# Changes to a minibinder against a cyclophilin TM1367-like protein

The binder covered a target surface made of several strands, a short helix and neighbouring loops, where small polar and nonpolar side chains lay among arginines and a tryptophan. The target was a cyclophilin TM1367-like domain-containing protein from Rhodocyclales, possibly one domain of a longer chain, and the binder was a helical protein of 93 residues. All structures were modelled, so every effect on binding is a prediction, not a measurement.

Target sequence: MDTRSTAMRIRIAWDHGEVFARLDDTPGARAMLAALPLQSTAASRGEEVVLSVPLRVRAGGKTRDDLEPGTVCYWPAGASIALPFGSSAVHHDSGCQVLGRLEDDPRLLRQVRSGHLLTVTLA

Starting binder: MTKREELARAVREAAETGDVAALVEFLAEVEVEAQDGMSERELRESREFQEEKAEIVLRQLRENPGESLEDLAGRNFPLVVADPRFGRTVDEQ

A model of the two together, with the target as the first chain:
Amino acid sequence: MDTRSTAMRIRIAWDHGEVFARLDDTPGARAMLAALPLQSTAASRGEEVVLSVPLRVRAGGKTRDDLEPGTVCYWPAGASIALPFGSSAVHHDSGCQVLGRLEDDPRLLRQVRSGHLLTVTLA
Amino acid sequence: MTKREELARAVREAAETGDVAALVEFLAEVEVEAQDGMSERELRESREFQEEKAEIVLRQLRENPGESLEDLAGRNFPLVVADPRFGRTVDEQ
């Protein structure tokens, strides 16, 4: 049982960089993994990167409406994964479901601009 | 007409007219269907984001005029394109 340290891990990459994340073993995170590999256009919104995903999570997940930098979450209102990287503001007052956390410095996501192609794969 | 065909038509119309209104309306309808029971705040956030996404799509079309609308739609609106049931959902219960 304690060997579940083989966490669900993903790579999020763009032309000039990459970050890795560990996802919790939750229904939402499992749904995200089942949708990979995925290419999605980034939207840069304040101090967060958002990418649309083919995901609907309807019940049972944790929902939070403010997030710390480095959180990986599903934002239902946008049908998207949200990746906050700055500490200055709450971006999703309607709520997000926490899926996991970045393993890398969230500030690397500052390199990502709206329109950039993100590739998400199993790590 | 399938939702994939409706999306392609709405994207083409936005590109031809420079007006995203029909595309935004279509995307908003998809989101309401996908996430029944959305609060007023959720609806407002969804609409704002769909407007932002629609403008990103127009910019991508201007920058990449030879790109397939199907490929562009897939990268921007994967919920609509991937599965008629709007992607894969896993119930935690």

Each mutant was made from the best design so far and compared with it. Residues belong to the binder unless assigned to the target.

## Arg41 to Glu and Asp71 to Ala

Arg41, in helix 3, rested against the target loop residues Asp93 and Ser94, while Asp71, in helix 4, had no lasting contact with the target. The mutant was a better predicted binder, and both changes were carried forward. Glu41 touched the same residues, despite sharing the charge of target Asp93, and Ala71 stayed clear of the interface. These contacts did not explain the gain, and neither change could be credited alone.

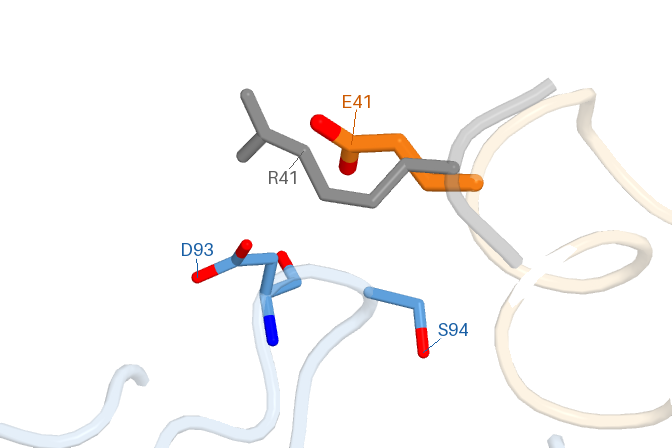
Arg41 to Glu beside target Asp93 and Ser94, with the old side chain in gray, the new one in orange and target residues in blue. Each close-up shows one of several predicted models, with close polar atoms joined by dashes; the text counts only contacts that most of the models share.

## Arg75 to Gln and Asn76 to Gln

In helix 4, Arg75 lay against target Ser40 and Leu117 and hydrogen-bonded through its backbone to target Ser40 and Thr41. Asn76 also bonded to that threonine. The modelled interaction became much weaker. Gln75 kept the old contacts and added a bond to target Thr41, but Gln76 and nearby Gln60 lost theirs. The longer amide at position 76 may have crowded this polar cluster, although the two changes were not separated.

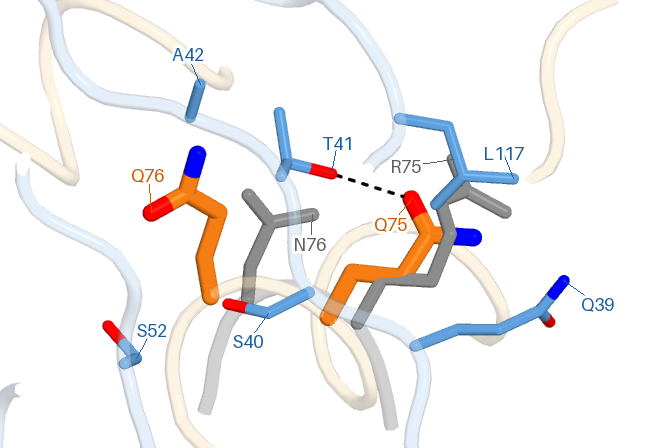
Arg75 to Gln and Asn76 to Gln near target Ser40, Thr41, Ser52 and Leu117.

## Glu42 to His

Glu42, in helix 3, formed a salt bridge with target Arg58 and touched target Ala77 and Ser94. Predicted binding was essentially unchanged, and glutamate was retained. His42 gave up the bridge and settled against target Pro76 and Ala77, suggesting that the charge pair was dispensable or that ring packing made up for it.

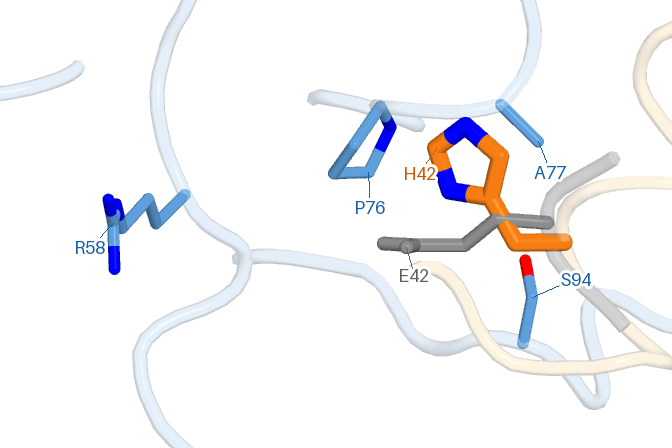
Glu42 to His among target Arg58, Pro76, Ala77 and Ser94.

## Pro78 to Gln and Ala82 to Leu

Pro78, in helix 5, sat on target Ser52, Val53 and Pro54, while Ala82 only grazed the last of these. This mutant underperformed in silico. Gln78 kept those neighbours and bonded to the backbone of target Gln39, but Leu82 found no stable partner. Leu79 left target Pro54 and Arg56, Val80 moved onto target Pro54 and Leu55, and Gln60 lost its bond to target Thr41. Either change could have shifted the helix.

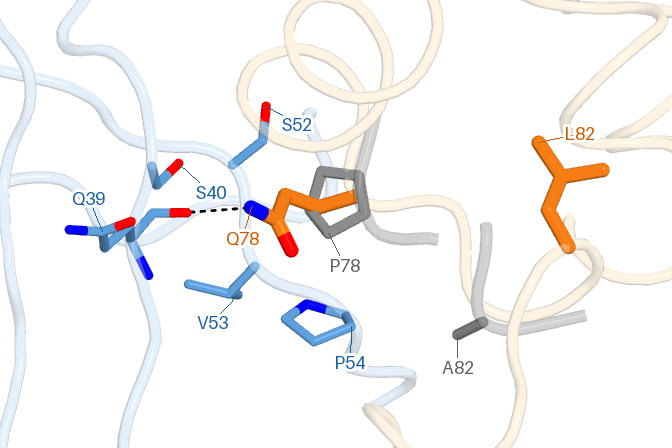
Pro78 to Gln and Ala82 to Leu near target Gln39, Ser52, Val53 and Pro54.

## Glu45 to Tyr

From helix 3, Glu45 hydrogen-bonded to target Trp75 and Ser94 and to the backbone of target Asp93 and Ser94, and also touched target His92. The change was predicted to impair binding. Tyr45 merely leaned on target Ser94. A bulky phenol probably could not replace a carboxylate that accepted hydrogen bonds from several directions.

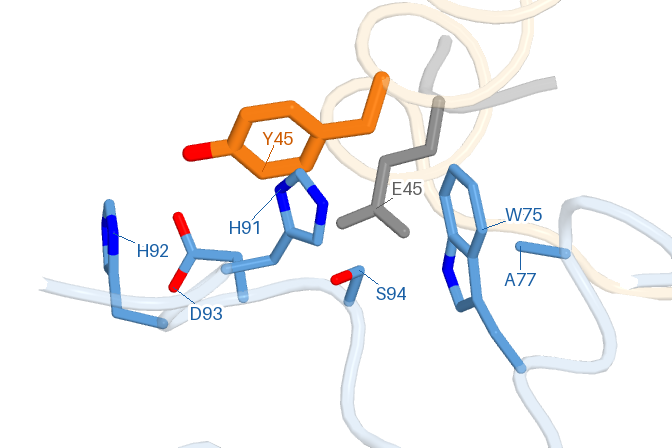
Glu45 to Tyr beside target Trp75, His92, Asp93 and Ser94.

## Glu42 to Asp

Glu42 reached target Arg58, Ala77 and Ser94. With aspartate there, the design performed about equally in silico and was not adopted. The shorter acid touched only target Ser94, again suggesting that the salt bridge contributed little.

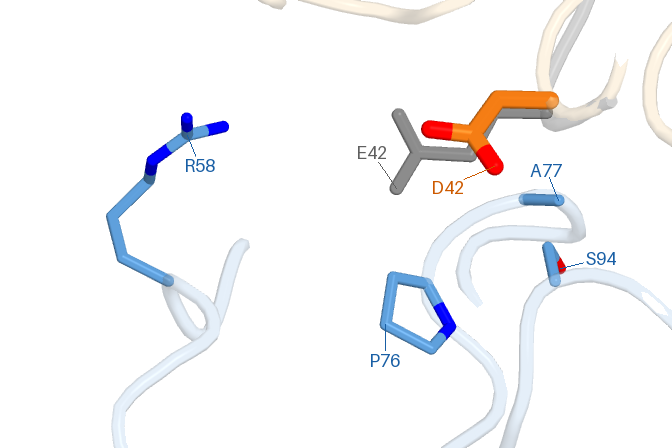
Glu42 to Asp near target Arg58, Ala77 and Ser94.

## Glu42 to Gln

This change replaced the carboxylate paired with target Arg58 by an amide of similar size. The result was a poorer predicted binder. Gln42 still touched target Ala77 and Ser94 but made no salt bridge, while Thr89 and Val90 gained contacts with target Arg58 and Pro27, respectively. Since histidine and aspartate had lost the bridge without penalty, its absence did not explain the decline.

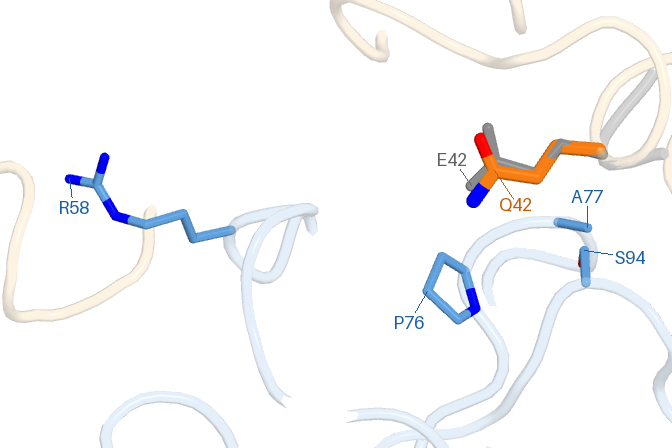
Glu42 to Gln near target Arg58, Ala77 and Ser94.

## Gly74 to Asp

Gly74, in helix 4, just brushed target Gln39. The modelled interaction weakened. Asp74 made no persistent target contact, so the interface offered little explanation. Glycine may have suited the local backbone, or a charge may have fitted poorly there.

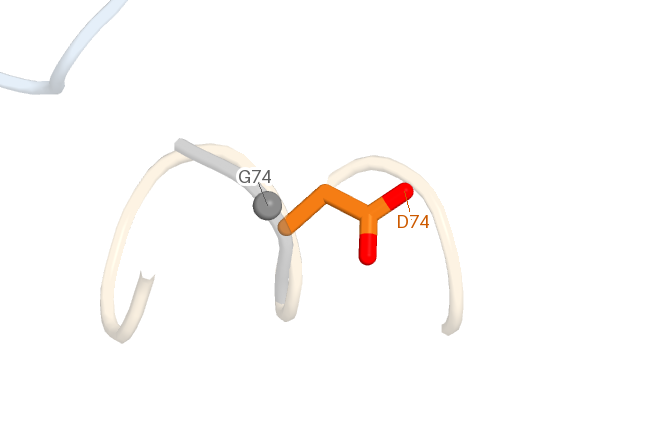
Gly74 to Asp, with no target residue close enough to be drawn.

## Glu45 to Asp

Glu45 linked target Trp75 to the target loop from His92 to Ser94. Shortening it gave a poorer predicted binder. Asp45 kept the hydrogen bonds to the loop and still touched target Trp75, but no longer bonded to it or reached target His92. Together with the tyrosine mutant, this suggested that the site needed both a carboxylate and the reach of glutamate.

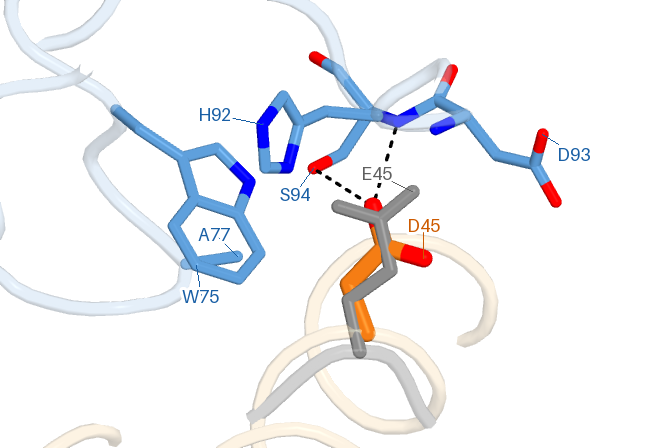
Glu45 to Asp beside target Trp75, His92, Asp93 and Ser94.

## Asn76 to Arg

Asn76 packed against the target strand at Thr41 and hydrogen-bonded to that residue. Arginine was predicted to impair binding severely. Arg76 preserved both interactions, yet Gln60 lost its bond to target Thr41 and Leu79 left target Pro54. A new salt bridge from Glu31 to target Arg56 did not compensate. As with glutamine, a longer side chain probably disturbed the surrounding fit.

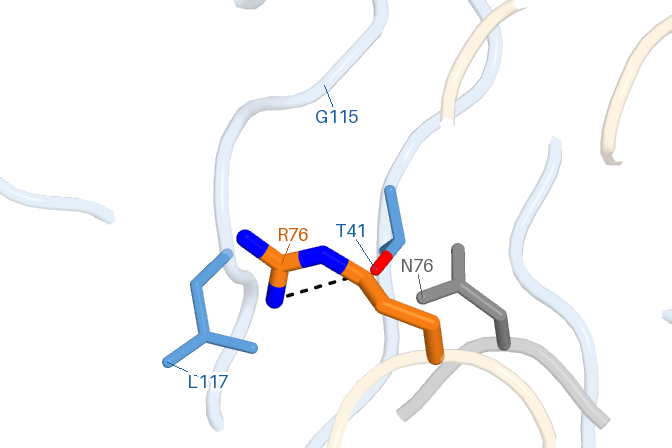
Asn76 to Arg near target Thr41, Gly115 and Leu117.

## Glu52 to Tyr and Pro78 to Glu

Glu52, in helix 3, formed a salt bridge with target Arg45, and Pro78 covered target Ser52 to Pro54. The mutant underperformed by a wide margin in silico. It could not be placed reliably on the target, so no new contacts could be assigned. Removing a charge pair and putting an acid on a largely nonpolar patch were both plausible causes.

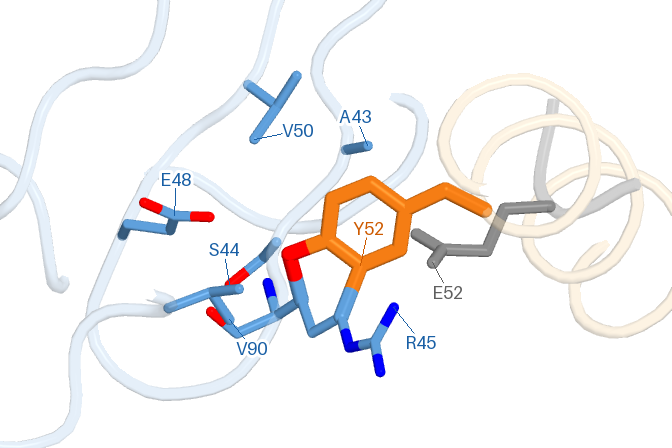
Glu52 to Tyr near target Ala43, Arg45 and Val50.

## Asp36 to Ile and Arg75 to Gln

Asp36 lay in a loop without a regular target partner, while Arg75 contacted target Ser40, Thr41 and Leu117. The pair was predicted to impair binding. Ile36 only skimmed target Arg58. Gln75 kept the backbone bonds, touched target Gln39 and added a bond to target Thr41, while Gln60 lost its own. Both mutants carrying Gln75 showed this exchange, which hinted at competition for the threonine, but neither isolated the change.

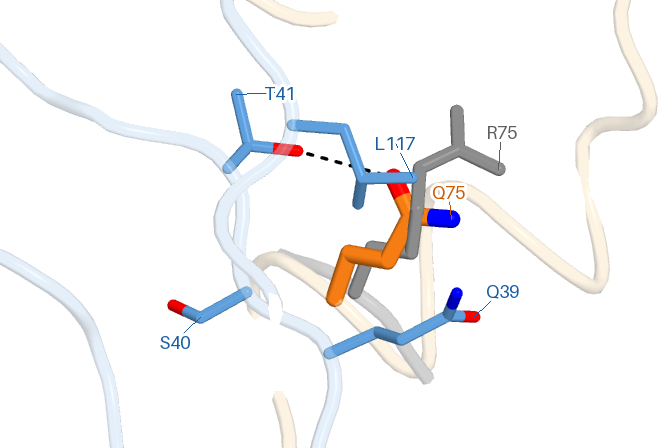
Arg75 to Gln beside target Gln39, Ser40, Thr41 and Leu117.

## Glu31 to Leu

Glu31, in helix 2, made only glancing contact with target Ala79. The leucine mutant outperformed the best design so far in silico and was carried forward. Leu31 packed against target Gly78 and Ala79, Gln35 gained a hydrogen bond to target Tyr74, and Met38 met target Ala77. Phe49 lost contact with target Ala43, and Lys53 its bond to target Ser52. The small, uncharged target residues facing position 31 probably suited a hydrophobic side chain better than a carboxylate.

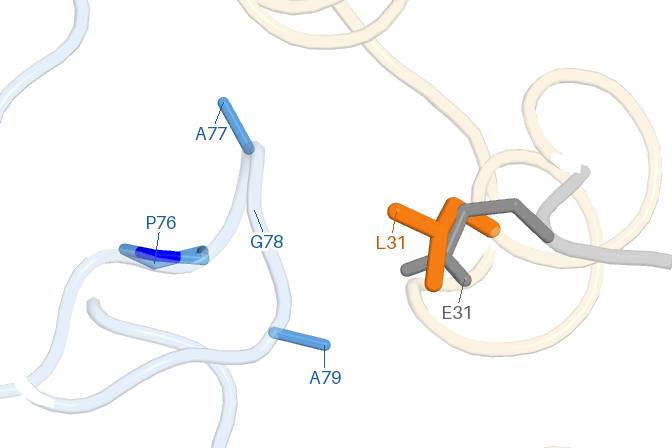
Glu31 to Leu against target Pro76, Ala77, Gly78 and Ala79.

## Ser46 to Arg and Glu48 to Trp

In helix 3, Ser46 hydrogen-bonded to the backbone of target Ala77, and Glu48 lightly touched target Arg45. The modelled interaction grew weaker. Arg46 lost the bond and made only marginal contacts, while Trp48 lay against target Arg45, which Phe49 no longer touched. Loss of the short hydrogen bond or intrusion of the large ring could have been responsible.

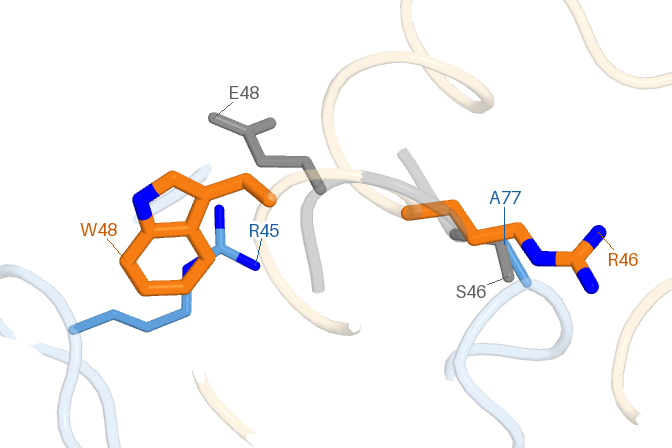
Ser46 to Arg and Glu48 to Trp near target Arg45 and Ala77.

## Arg75 to Leu

Arg75 shared a backbone hydrogen bond with target Thr41 and rested on target Leu117. Leucine left predicted binding about level and was not kept. Leu75 preserved both contacts, touched target Gln39 and bonded through its backbone to target Ser40. The position therefore seemed to depend on backbone and packing more than on charge. Asn76 lost its bond to target Thr41, suggesting that this bond alone was not decisive.

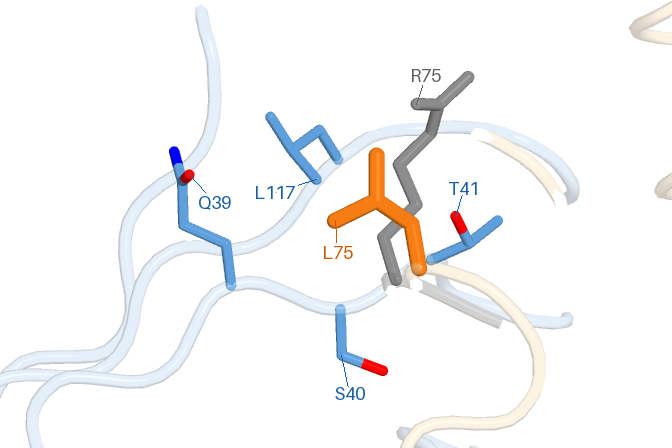
Arg75 to Leu beside target Gln39, Ser40, Thr41 and Leu117.

## Asn76 to Gln and Pro78 to Ser

Asn76 bonded to target Thr41, and Pro78 lay over target Ser52 to Pro54. This mutant was a far poorer predicted binder. Gln76 touched the threonine without bonding, and Ser78 made no lasting contact. Farther away, Leu31 left target Gly78 and Ala79, and Glu42 lost its salt bridge. Crowding at position 76, loss of the proline packing, or both may have shifted the binder.

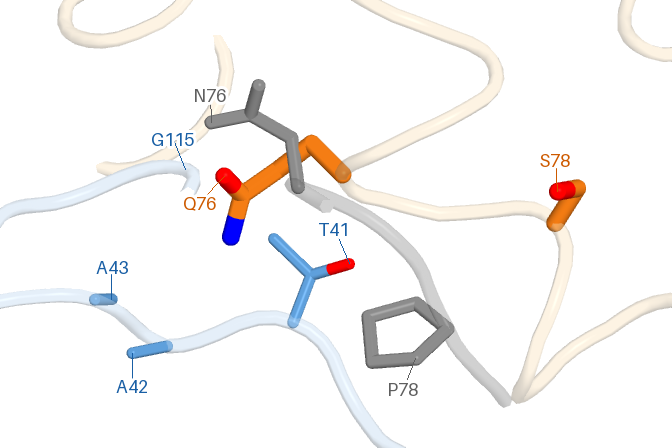
Pro78 to Ser and Asn76 to Gln, with the old binder laid onto the new pose, near target Thr41, Ala42, Ala43 and Gly115.

## Glu41 to Tyr and Asp83 to Gln

Glu41 touched target Ser94 and the like-charged target Asp93, while the loop residue Asp83 paired with target Arg56. The modelled interaction held roughly steady, and neither change was retained. Tyr41 scarcely reached target Ser94, Gln83 lost its partner, and the Glu42 salt bridge also disappeared. These contacts may have mattered little, or relief of charge repulsion may have offset their loss.

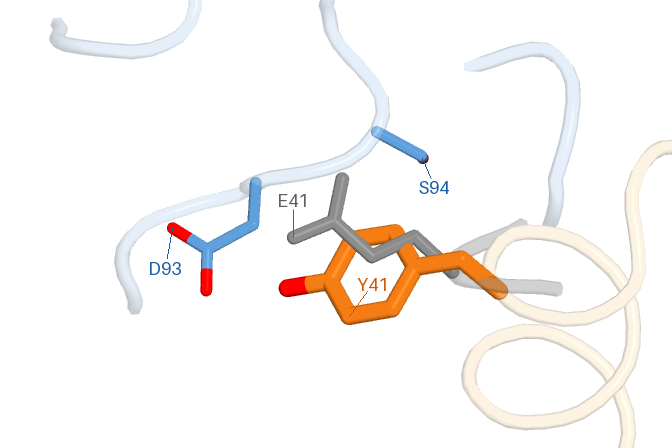
Glu41 to Tyr beside target Asp93 and Ser94.

## Ile56 to Val and Gln60 to Glu

In helix 3, Ile56 packed against target Ala43 and Ser114, and Gln60 hydrogen-bonded to target Thr41. The changes were predicted to impair binding. The smaller Val56 made only faint contacts. Glu60 kept the bond to target Thr41, but Asn76 lost its own. Looser packing or the added charge could have caused the decline.

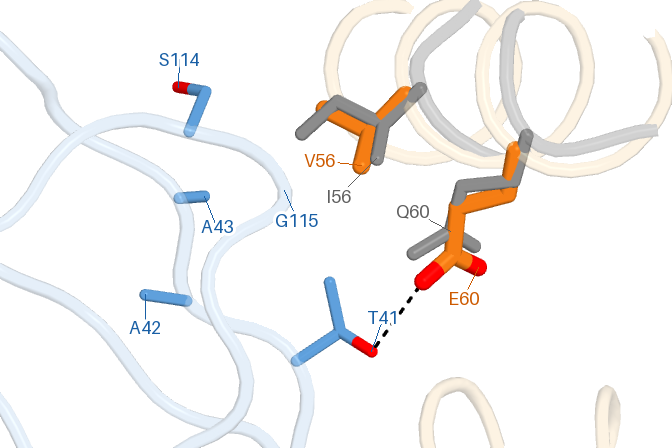
Ile56 to Val and Gln60 to Glu near target Thr41, Ala43, Ser114 and Gly115.

## The best design and the preferences of the target

The best design overall carried Glu31 to Leu, Arg41 to Glu and Asp71 to Ala. It was a better predicted binder than the starting design, and its interface was modelled with confidence.

Final binder: MTKREELARAVREAAETGDVAALVEFLAEVLVEAQDGMSEEELRESREFQEEKAEIVLRQLRENPGESLEALAGRNFPLVVADPRFGRTVDEQ

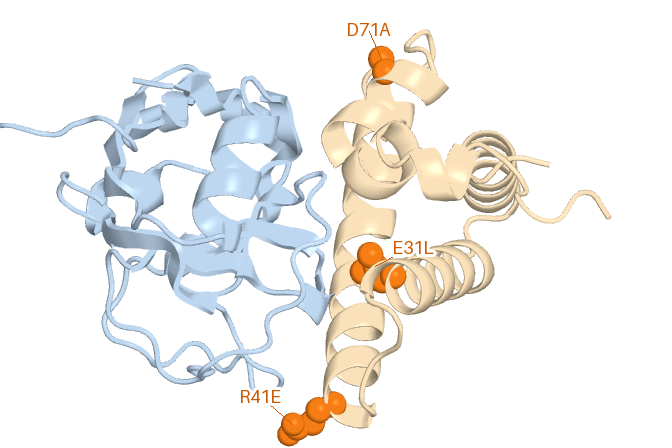
The whole final complex, with the target in pale blue, the binder in pale orange and the side chains that differ from the start as orange spheres.

The predictions favored a hydrophobic side chain at position 31 over target Gly78 and Ala79, a full-length glutamate at position 45 between target Trp75 and Ser94, and a compact asparagine at position 76 beside target Thr41. Phe49, never changed, supplied aromatic packing against target Arg45, Val50, Trp75 and Gly78.

Less directly, paired changes favored keeping the small hydroxyl of Ser46, the acid of Glu52, the nonpolar bulk of Ile56, the amide of Gln60 and the ring of Pro78. Position 75 tolerated leucine, with its backbone still bonded to the target strand, and the salt bridges to target Arg56 and Arg58 appeared dispensable.

The predictions argued against longer side chains at position 76, shorter or aromatic ones at 45, glutamine at 42 and aspartate at 74. They also favored leaving the cluster around target Thr41 intact, since every mutant in which position 60 lost its hydrogen bond there was a poorer predicted binder.